# Supplementary note: sequential mutation of a minibinder against the ETEC_3214 domain-containing protein

The target was the ETEC_3214 domain-containing protein from *Streptomyces antimycoticus*, possibly one domain of it.

Target sequence: MGAGDSVRRWFRSTFFWRDAEYEKLENLHAGYALDKFREELGAPKLKEPIEKSNYTAYAFEGRGYWVQVIADPFGVAESYAVTACSRDFRPSFSFGQESSTPGRVVLNKSTFASVLNDFFKGEIKARSAFTSNSYVFEVYYGGNGGAYKTYAWGLNDSCEGSPGDAWRSWGFRSNINGRTVPVNRSDKTLLKLMSTTTVNTYAETAPFIKGKEFTKLFPEQVGVDRILIRTT

Starting binder sequence: MSEETREFIREVVRDVKAGNEEAIDRLYEEGSPLEIYIMKLVLNIQAGFAEIAEGYAAGLDPEIVALVRELMAE

Folding the sequences together gives this model.
């Protein structure tokens, strides 16, 4: 094998593998059957019931990322979430109304503040802890008119996405403790954190899921559970 | 299925199809699993999300699905 062949193989494995993985993710939508996710992603690594619900979480291991699917008993994927673990893996996700809505999350690039335009704000779902999972997500119900979905983006700690000390301090001062609260536009500390923190996780739900139903899909952090994926 | 059951289903479909916000809010808060699946089937049919609608239809009795689709085609 000559030096030119090694360079060519390296180039294909570096650039084409990401494109192939991005294409798999583009073929998936919340509301699809769980079997569609199996067709694109293969067999799940984990299957765990979600306590106090009829939902089951499935975790699919990708190359440099995880996909969690939350399915109901009939096999409808009510939600899925993607956590990008490799810093150079930057899948993008679009949502929005054709004429008015912000539309793009690029994992490992977009900040919280960059996802929605200034006219719209989501809610912050976060938990700050010293000895257990810490996470922070923005949750937004919106998108296409007449068929809104819930979208979420933020930091899942399964892939070096644990919020730093500034987020932890903010969470303790705000007494947020796992709750979901509106973005307070007068909270300059929060706004600074949102403008400087890149997200590693994106999630969407099937259409018309909001409020308490969304909370049942994700009682804690959005996306794969750090403890469960470490023990596989 | 009974005529009582058919009329119950007709009521749910008509309320959701018409966009009756009070009825839809009650379904989100208090709806049975049957009512919620019917509502989601109707909403996804109206929005043109056929593959998603089939997911909810698969969770329902075929007679119910047939009635819902008949009502949506009016």
């Amino acid at each position: 094998m000559g030096a030119g062949d090694s360079v060519r193989r390296w180039f294909r494995s570096t650039f084409f593998w990401r494109d192939a993985e991005y294409e798999k993710l583009e073929n998936l939508h919340a509301g699809y059957a769980l079997d569609k996710f199996r067709e694109e992603l293969g067999a799940p690594k984990l299957k765990e019931p979600i306590e106090k619900s009829n939902y089951t979480a499935y975790a699919f291991e990708g190359r440099g990322y995880w996909v969690q699917v939350i399915a109901d008993p009939f096999g409808v994927a009510e939600s899925y979430a993607v956590t990008a673990c490799s810093r150079d893996f930057r899948p993008s996700f679009s949502f929005g109304q054709e004429s008015s809505t912000p539309g793009r999350v690029v994992l490992n690039k977009s900040t919280f503040a960059s996802v929605l335009n200034d006219f719209f704000k989501g809610e912050i779902k976060a938990r700050s802890a010293f000895t257990s999972n810490s996470y922070v997500f923005e949750v937004y119900y919106g998108g296409n008119g007449g068929a809104y979905k819930t979208y979420a983006w933020g930091l899942n700690d399964s892939c070096e996405g644990s919020p730093g000390d500034a987020w932890r301090s903010w969470g303790f001062r705000s007494n947020i403790n796992g709750r979901t609260v509106p973005v307070n536009r007068s909270d300059k500390t929060l706004l600074k954190l949102m403008s400087t923190t890149t997200v590693n996780t994106y999630a969407e739900t099937a259409p018309f899921i909001k409020g308490k139903e969304f909370t049942k899909l994700f009682p804690e952090q959005v996306g794969v559970d750090r403890i469960l994926i470490r023990t596989t | 299925m009974s005529e009582e059951t058919r009329e119950f289903i007709r009521e749910v479909v008509r309320d959701v199809k018409a966009g009756n916000e009070e009825a839809i809010d009650r379904l989100y808060e208090e709806g049975s699993p049957l009512e919620i699946y019917i509502m989601k089937l109707v909403l996804n049919i109206q929005a043109g999300f056929a593959e998603i609608a089939e997911g909810y239809a698969a969770g329902l009795d075929p007679e119910i699905v047939a009635l819902v689709r008949e009502l949506m085609a009016e």

All structures and binding outcomes described here were computed with a model that judged each interface; none was measured in the laboratory.

## N44P and E51A

The first mutant joined two mutations in the binder: N44P in helix 3 and E51A in helix 4. The running best was the starting design, for which the model gave no reliable placement on the target, so no contacts could be assigned to Asn44 or Glu51.

The double mutant was a poorer predicted binder than the running best, which stayed unchanged. Pro44 and Ala51 could not be placed reliably either. Proline tends to disturb helices, which may have contributed, but the two mutations were not separated.

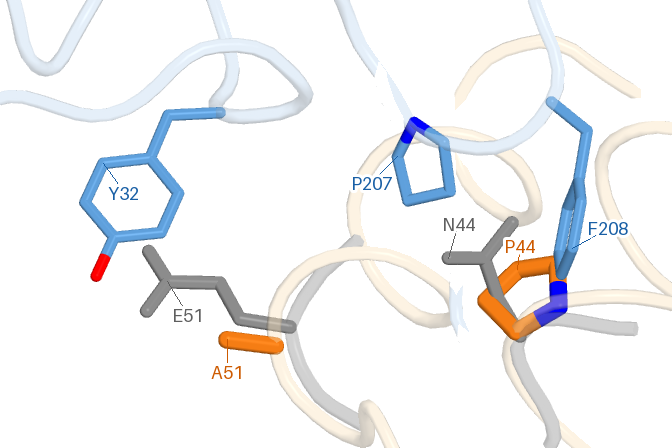
Close-up of N44P and E51A, with the old side chains in gray, the new ones in orange and target residues Tyr32, Pro207 and Phe208 in blue. In every panel, a dashed line is a polar contact in that particular model; a bond that most other predictions lack is treated as absent in the text.

## K40R and L43I

Both mutations lay in binder helix 3. K40R kept a positive charge while changing the shape of the side chain that carried it, and L43I exchanged one greasy side chain for another of equal size. Neither Lys40 nor Leu43 had a dependable contact in the running best.

Predicted binding was reduced, and the starting design was kept. The new residues had no trustworthy contacts to compare. Isoleucine, branched close to the backbone, is somewhat less at ease in helices than leucine, a possible but unproven factor here.

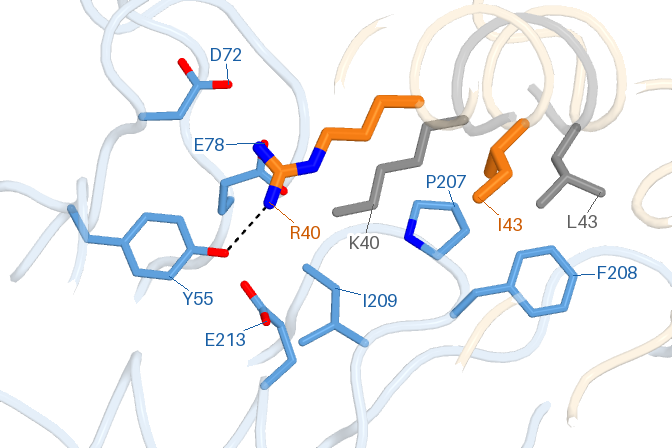
Close-up of K40R and L43I, with target residues Tyr55, Asp72, Glu78, Pro207, Phe208, Ile209 and Glu213.

## Y28R and A47L

Y28R replaced an aromatic residue in binder helix 2 with a long, positively charged one, while A47L enlarged a small residue in helix 3. The model offered no firm contacts for Tyr28 or Ala47 beforehand.

The modelled interaction got weaker, so neither mutation was carried forward. Arg28 and Leu47 remained without a reliable placement against the target. Losing the aromatic ring, adding bulk at position 47, or both could have been responsible; the contacts cannot say.

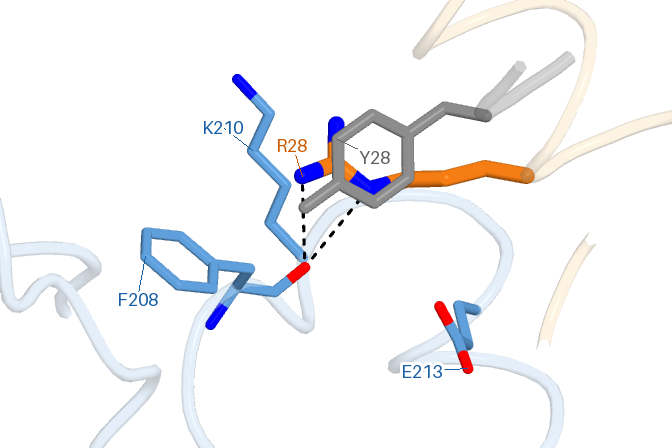
Close-up of Y28R, with target residues Phe208, Lys210 and Glu213.

## Y28N and E51L

Tyr28 was changed again, this time to a small, polar asparagine. Alongside it, E51L replaced a negative charge in binder helix 4 with a greasy side chain. The running best was still the starting design, whose contacts at both positions were unresolved.

This mutant was predicted to bind more weakly than the running best and was set aside. No dependable contacts appeared for Asn28 or Leu51. As with arginine at position 28, the aromatic ring was gone, which may have mattered, although E51L changed at the same time.

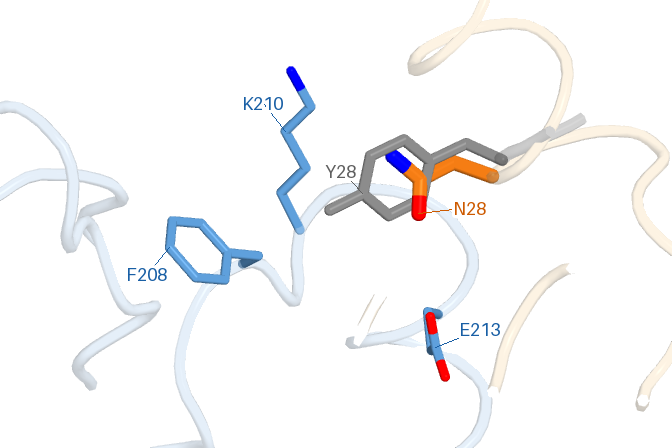
Close-up of Y28N, with target residues Phe208, Lys210 and Glu213.

## K40I and G59E

K40I removed a positive charge from binder helix 3, and G59E put a negatively charged side chain on a loop glycine. Neither original residue had an assignable target contact.

Predicted affinity was lower, and the running best did not change. The model still gave no reliable contacts at either position. The pair made the binder more negative overall, which could be unhelpful near acidic target residues, but this remains an inference.

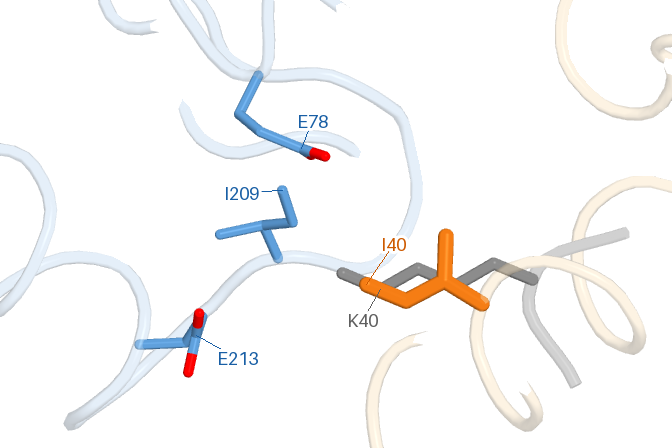
Close-up of K40I, with target residues Glu78, Ile209 and Glu213.

## L43H and Y56H

Two histidines entered together: L43H replaced a greasy residue in binder helix 3, and Y56H replaced a larger aromatic residue in helix 4. In the running best, what Leu43 and Tyr56 touched was unknown.

The double mutant was a poorer predicted binder and was not kept. With His43 and His56 also lacking a trustworthy placement, contacts could not explain the loss. Histidine is more polar than leucine and smaller than tyrosine, so either position may have lost useful packing.

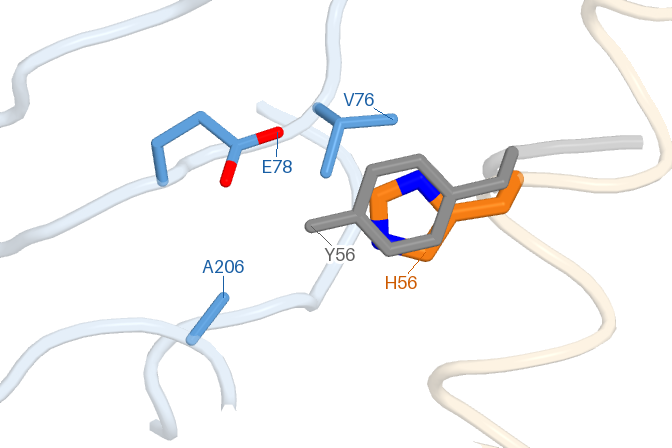
Close-up of Y56H, with target residues Val76, Glu78 and Ala206.

## N44A and G55Q

N44A trimmed a polar side chain in binder helix 3, and G55Q gave a long polar side chain to a glycine in helix 4. Neither position had established contacts with the target.

Relative to the running best, predicted binding was reduced, so the starting design was retained. No reliable contacts emerged for Ala44 or Gln55. Glutamine needs far more room than glycine, and crowding was one plausible cause, though N44A could equally have played a part.

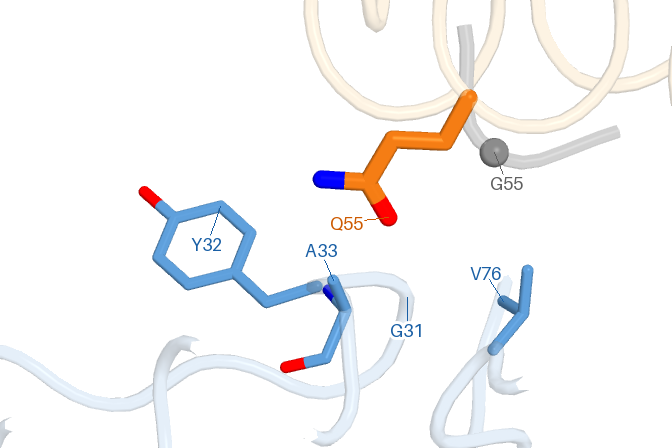
Close-up of G55Q, with target residues Gly31, Tyr32, Ala33 and Val76.

## L43M and N44A

N44A returned with a different partner, L43M, which exchanged leucine for a more flexible greasy side chain. The two residues are neighbors in binder helix 3, and neither had a defined target contact in the running best.

The modelled interaction was weaker than before, and both mutations were dropped. Met43 and Ala44 again had no dependable placement. N44A had now appeared in two mutants that fell short, each time with a partner, so its own effect was still open.

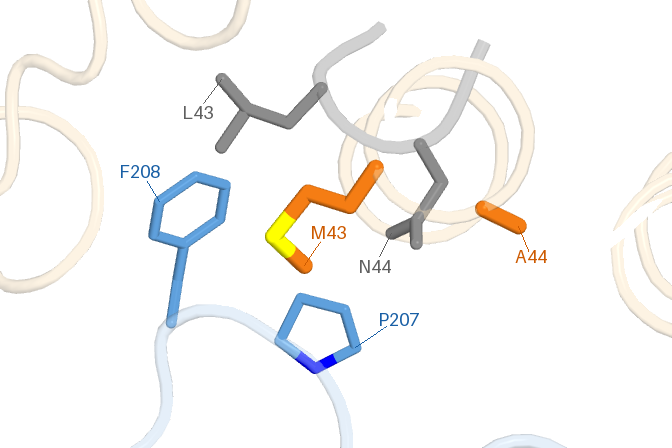
Close-up of L43M and N44A, with target residues Pro207 and Phe208.

## Y37H and K40R

Y37H exchanged one aromatic residue for a smaller, more polar one in binder helix 3. K40R, one helical turn further along, had been tried before with L43I. The running best still gave no reliable contacts for Tyr37 or Lys40.

The double mutant was a far better predicted binder and became the running best. The model now placed the binder confidently. His37 hydrogen-bonded to the target's Asp72 and packed against Phe74 and Val76, while Arg40 formed salt bridges with Glu78 and Glu213 and packed against Glu78 and Ile209. Arginine's positive charge suits this acidic pair, a likely contribution, but the gain belongs to the two mutations together.

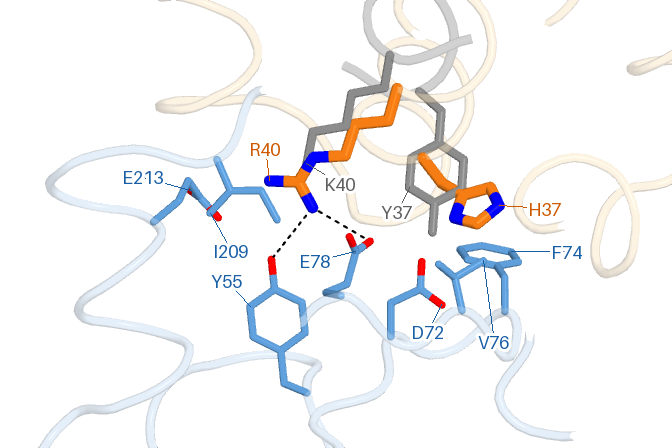
Close-up of Y37H and K40R, with target residues Tyr55, Asp72, Phe74, Val76, Glu78, Ile209 and Glu213.

## H37M and L60W

H37M replaced the new histidine, which held Asp72 by a hydrogen bond and packed on Phe74 and Val76. L60W enlarged a loop leucine that made only slight contact with the target's Phe74.

This mutant was predicted to bind much more weakly, and the running best stood. The confident placement disappeared, leaving no contacts to assign to Met37 or Trp60. Methionine's side chain cannot replace histidine's hydrogen bond to Asp72, which probably hurt, though the larger Trp60 may also have done so.

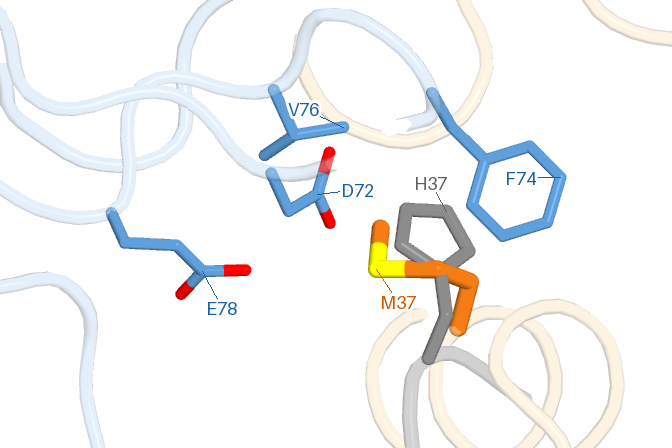
Close-up of H37M, with target residues Asp72, Phe74, Val76 and Glu78.

## P33W and I52L

P33W put a large aromatic side chain at a helix 3 proline that packed on the target's Asn54. I52L made a subtle change in helix 4, where Ile52 packed on Gly31, Tyr32 and Pro207.

Predicted affinity was much lower than that of the running best, and neither mutation was kept. Yet Trp33 touched more of the target, reaching Tyr55, Asp72 and Pro73 as well as Asn54, and Leu52 kept all of isoleucine's contacts. Elsewhere, the binder's Tyr28 gained packing on Lys210, but Leu34 lost its packing on Phe74. Tryptophan's bulk may have disturbed the neighboring fit; the pair does not settle this.

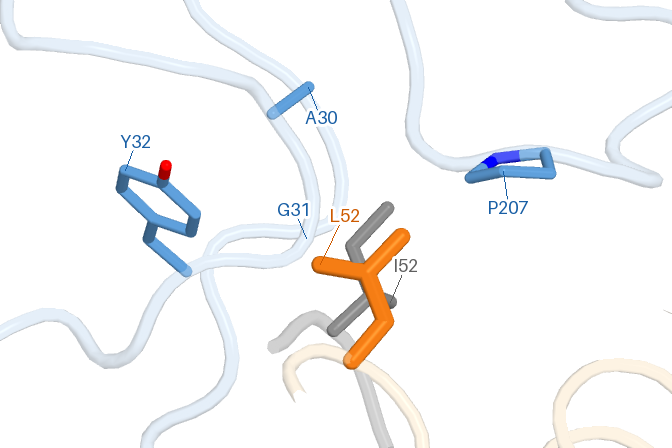
Close-up of I52L, with target residues Ala30, Gly31, Tyr32 and Pro207.

## E29D and F49N

E29D shortened an acidic side chain in binder helix 2 that formed a salt bridge with the target's Lys212 and packed against it. F49N replaced a loop phenylalanine, which packed on Ala147 and Pro207, with a small polar residue.

The mutant was a better predicted binder, and both mutations were carried forward. Asp29 kept the salt bridge but not the packing, and Asn49 made only light contact with Ala147, Pro207 and Phe208. Tyr28 gained packing on Lys210, and Arg40 a hydrogen bond to the backbone of Phe208. Arg40 lost its packing on Ile209, however, and Ile52 its packing on Tyr32. Retaining the charge pair at position 29 probably helped preserve binding, but the contacts do not clearly explain the improvement.

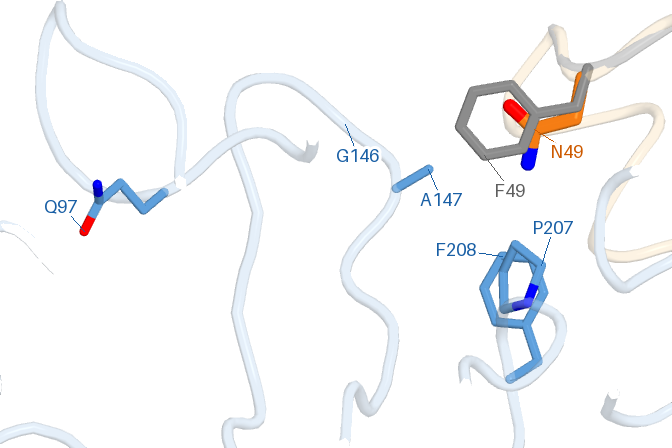
Close-up of F49N, with target residues Gln97, Gly146, Ala147, Pro207 and Phe208.

## L34R and G55A

L34R changed a helix 3 leucine that packed on the target's Phe74 into a charged residue. G55A added a single methyl group in helix 4, where Gly55 lightly touched Gly31, Tyr32, Ala33 and Val76.

Predicted binding was essentially unchanged, so the running best was retained without these mutations. Arg34 still packed on Phe74, and Ala55 packed on Tyr32. Arg40 gained a hydrogen bond to the backbone of Pro207, and Tyr28 moved its packing from Lys210 to Glu213, losing its hydrogen bond to the backbone of Phe208. Asp25 lost a salt bridge with Lys210, and Asp29 came close to the like-charged Glu213. These gains and losses may roughly have offset one another.

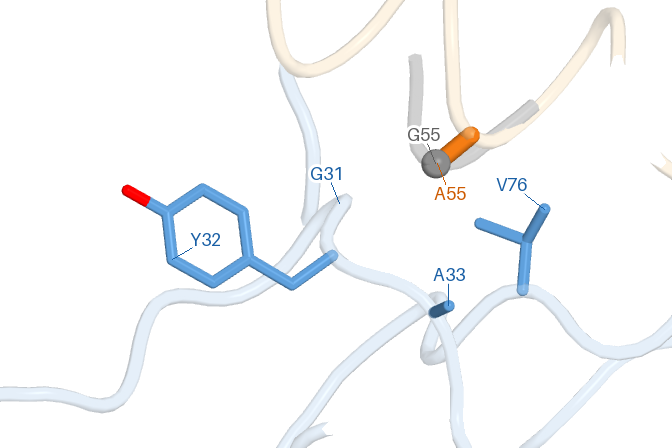
Close-up of G55A, with target residues Gly31, Tyr32, Ala33 and Val76.

## V12A and L43M

V12A trimmed a helix 1 residue that had no steady contact with the target. L43M, tried earlier with N44A, changed a helix 3 leucine that now packed on Phe208.

The modelled interaction became stronger, and this mutant became the running best. Met43 still packed on Phe208, and Ala12 remained without steady target contact. Arg40 regained its packing on Ile209 and its salt bridge with Glu213, while Tyr56 packed on Ala206. Against this, Asp25 lost its salt bridge with Lys210, and Tyr28 lost both its packing on Lys210 and its hydrogen bond to the backbone of Phe208. The renewed charge pairing of Arg40 may have helped, but neither mutation can be credited alone.

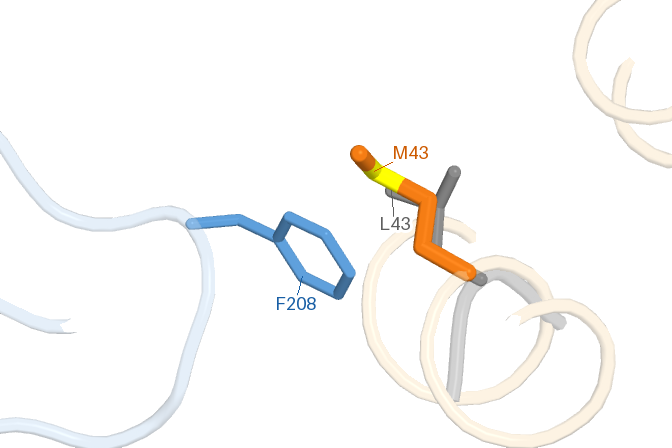
Close-up of L43M, with target residue Phe208.

## I52E and G59R

I52E put a negative charge in helix 4, where Ile52 packed on Gly31 and Pro207. G59R placed a long, positively charged side chain on a loop glycine that barely met the target's Phe74.

The double mutant was a far poorer predicted binder, and the running best was kept. Glu52 hydrogen-bonded to the target's His29 and still packed on Pro207, but lost Gly31. Arg59 formed a salt bridge with Asp35 and packed on Phe74, while Tyr56 lost its packing on Ala206. Placing a charge where a greasy side chain had packed was probably costly, though G59R may have shared in the loss.

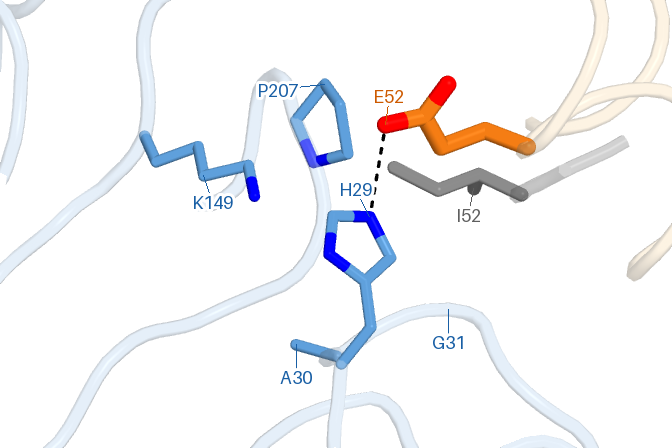
Close-up of I52E, with target residues His29, Ala30, Gly31, Lys149 and Pro207.

## Overall best design

The best design was the V12A and L43M mutant, which also carried Y37H, K40R, E29D and F49N. It was a far better predicted binder than the starting design, with a confidently modelled interface.

Final binder sequence: MSEETREFIREAVRDVKAGNEEAIDRLYDEGSPLEIHIMRLVMNIQAGNAEIAEGYAAGLDPEIVALVRELMAE

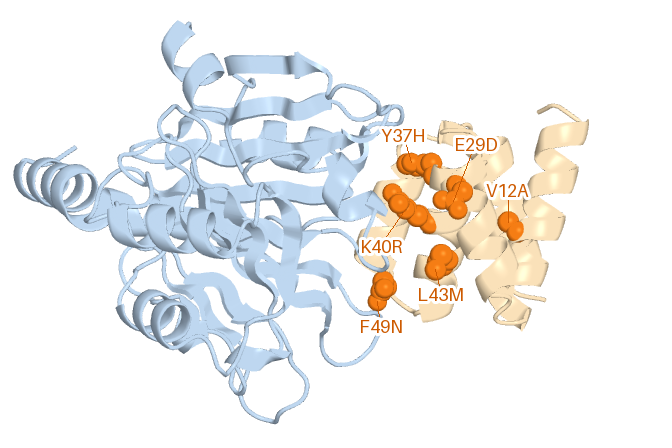
The whole final complex, with the target in pale blue, the binder in pale orange and the side chains that differ from the start shown as orange spheres.

## What this target wants from a binder

The predictions favor a helix 3 that meets the target's acidic residues with polar and positively charged side chains. Position 37 suits histidine, which hydrogen-bonds to Asp72 and packs on Phe74 and Val76. Position 40 suits arginine, which pairs with Glu78 and Glu213. Arginine there was not enough when paired with L43I, so its benefit may depend on its surroundings.

Around these polar contacts, greasy packing appears useful. Position 43 accepts leucine or methionine against Phe208, although methionine fared well only in the later background. Position 52 favors a greasy side chain against Gly31 and Pro207, and a charge there is best avoided. Leu34 packs on Phe74, but arginine was tolerated in its place alongside G55A.

In helix 4, Tyr56 packs on Val76, Glu78 and Ala206 and hydrogen-bonds to Glu78, while Glu51 hydrogen-bonds to Tyr32; replacements at both positions accompanied weaker predictions. In helix 2, a short acidic residue at position 29 keeps the salt bridge with Lys212.

The predictions also advise caution with bulk at positions 33, 55 and 60, and with charged side chains at position 59. Those warnings come from paired mutations, so each remains provisional. More contacts did not guarantee a better prediction, as P33W with I52L showed.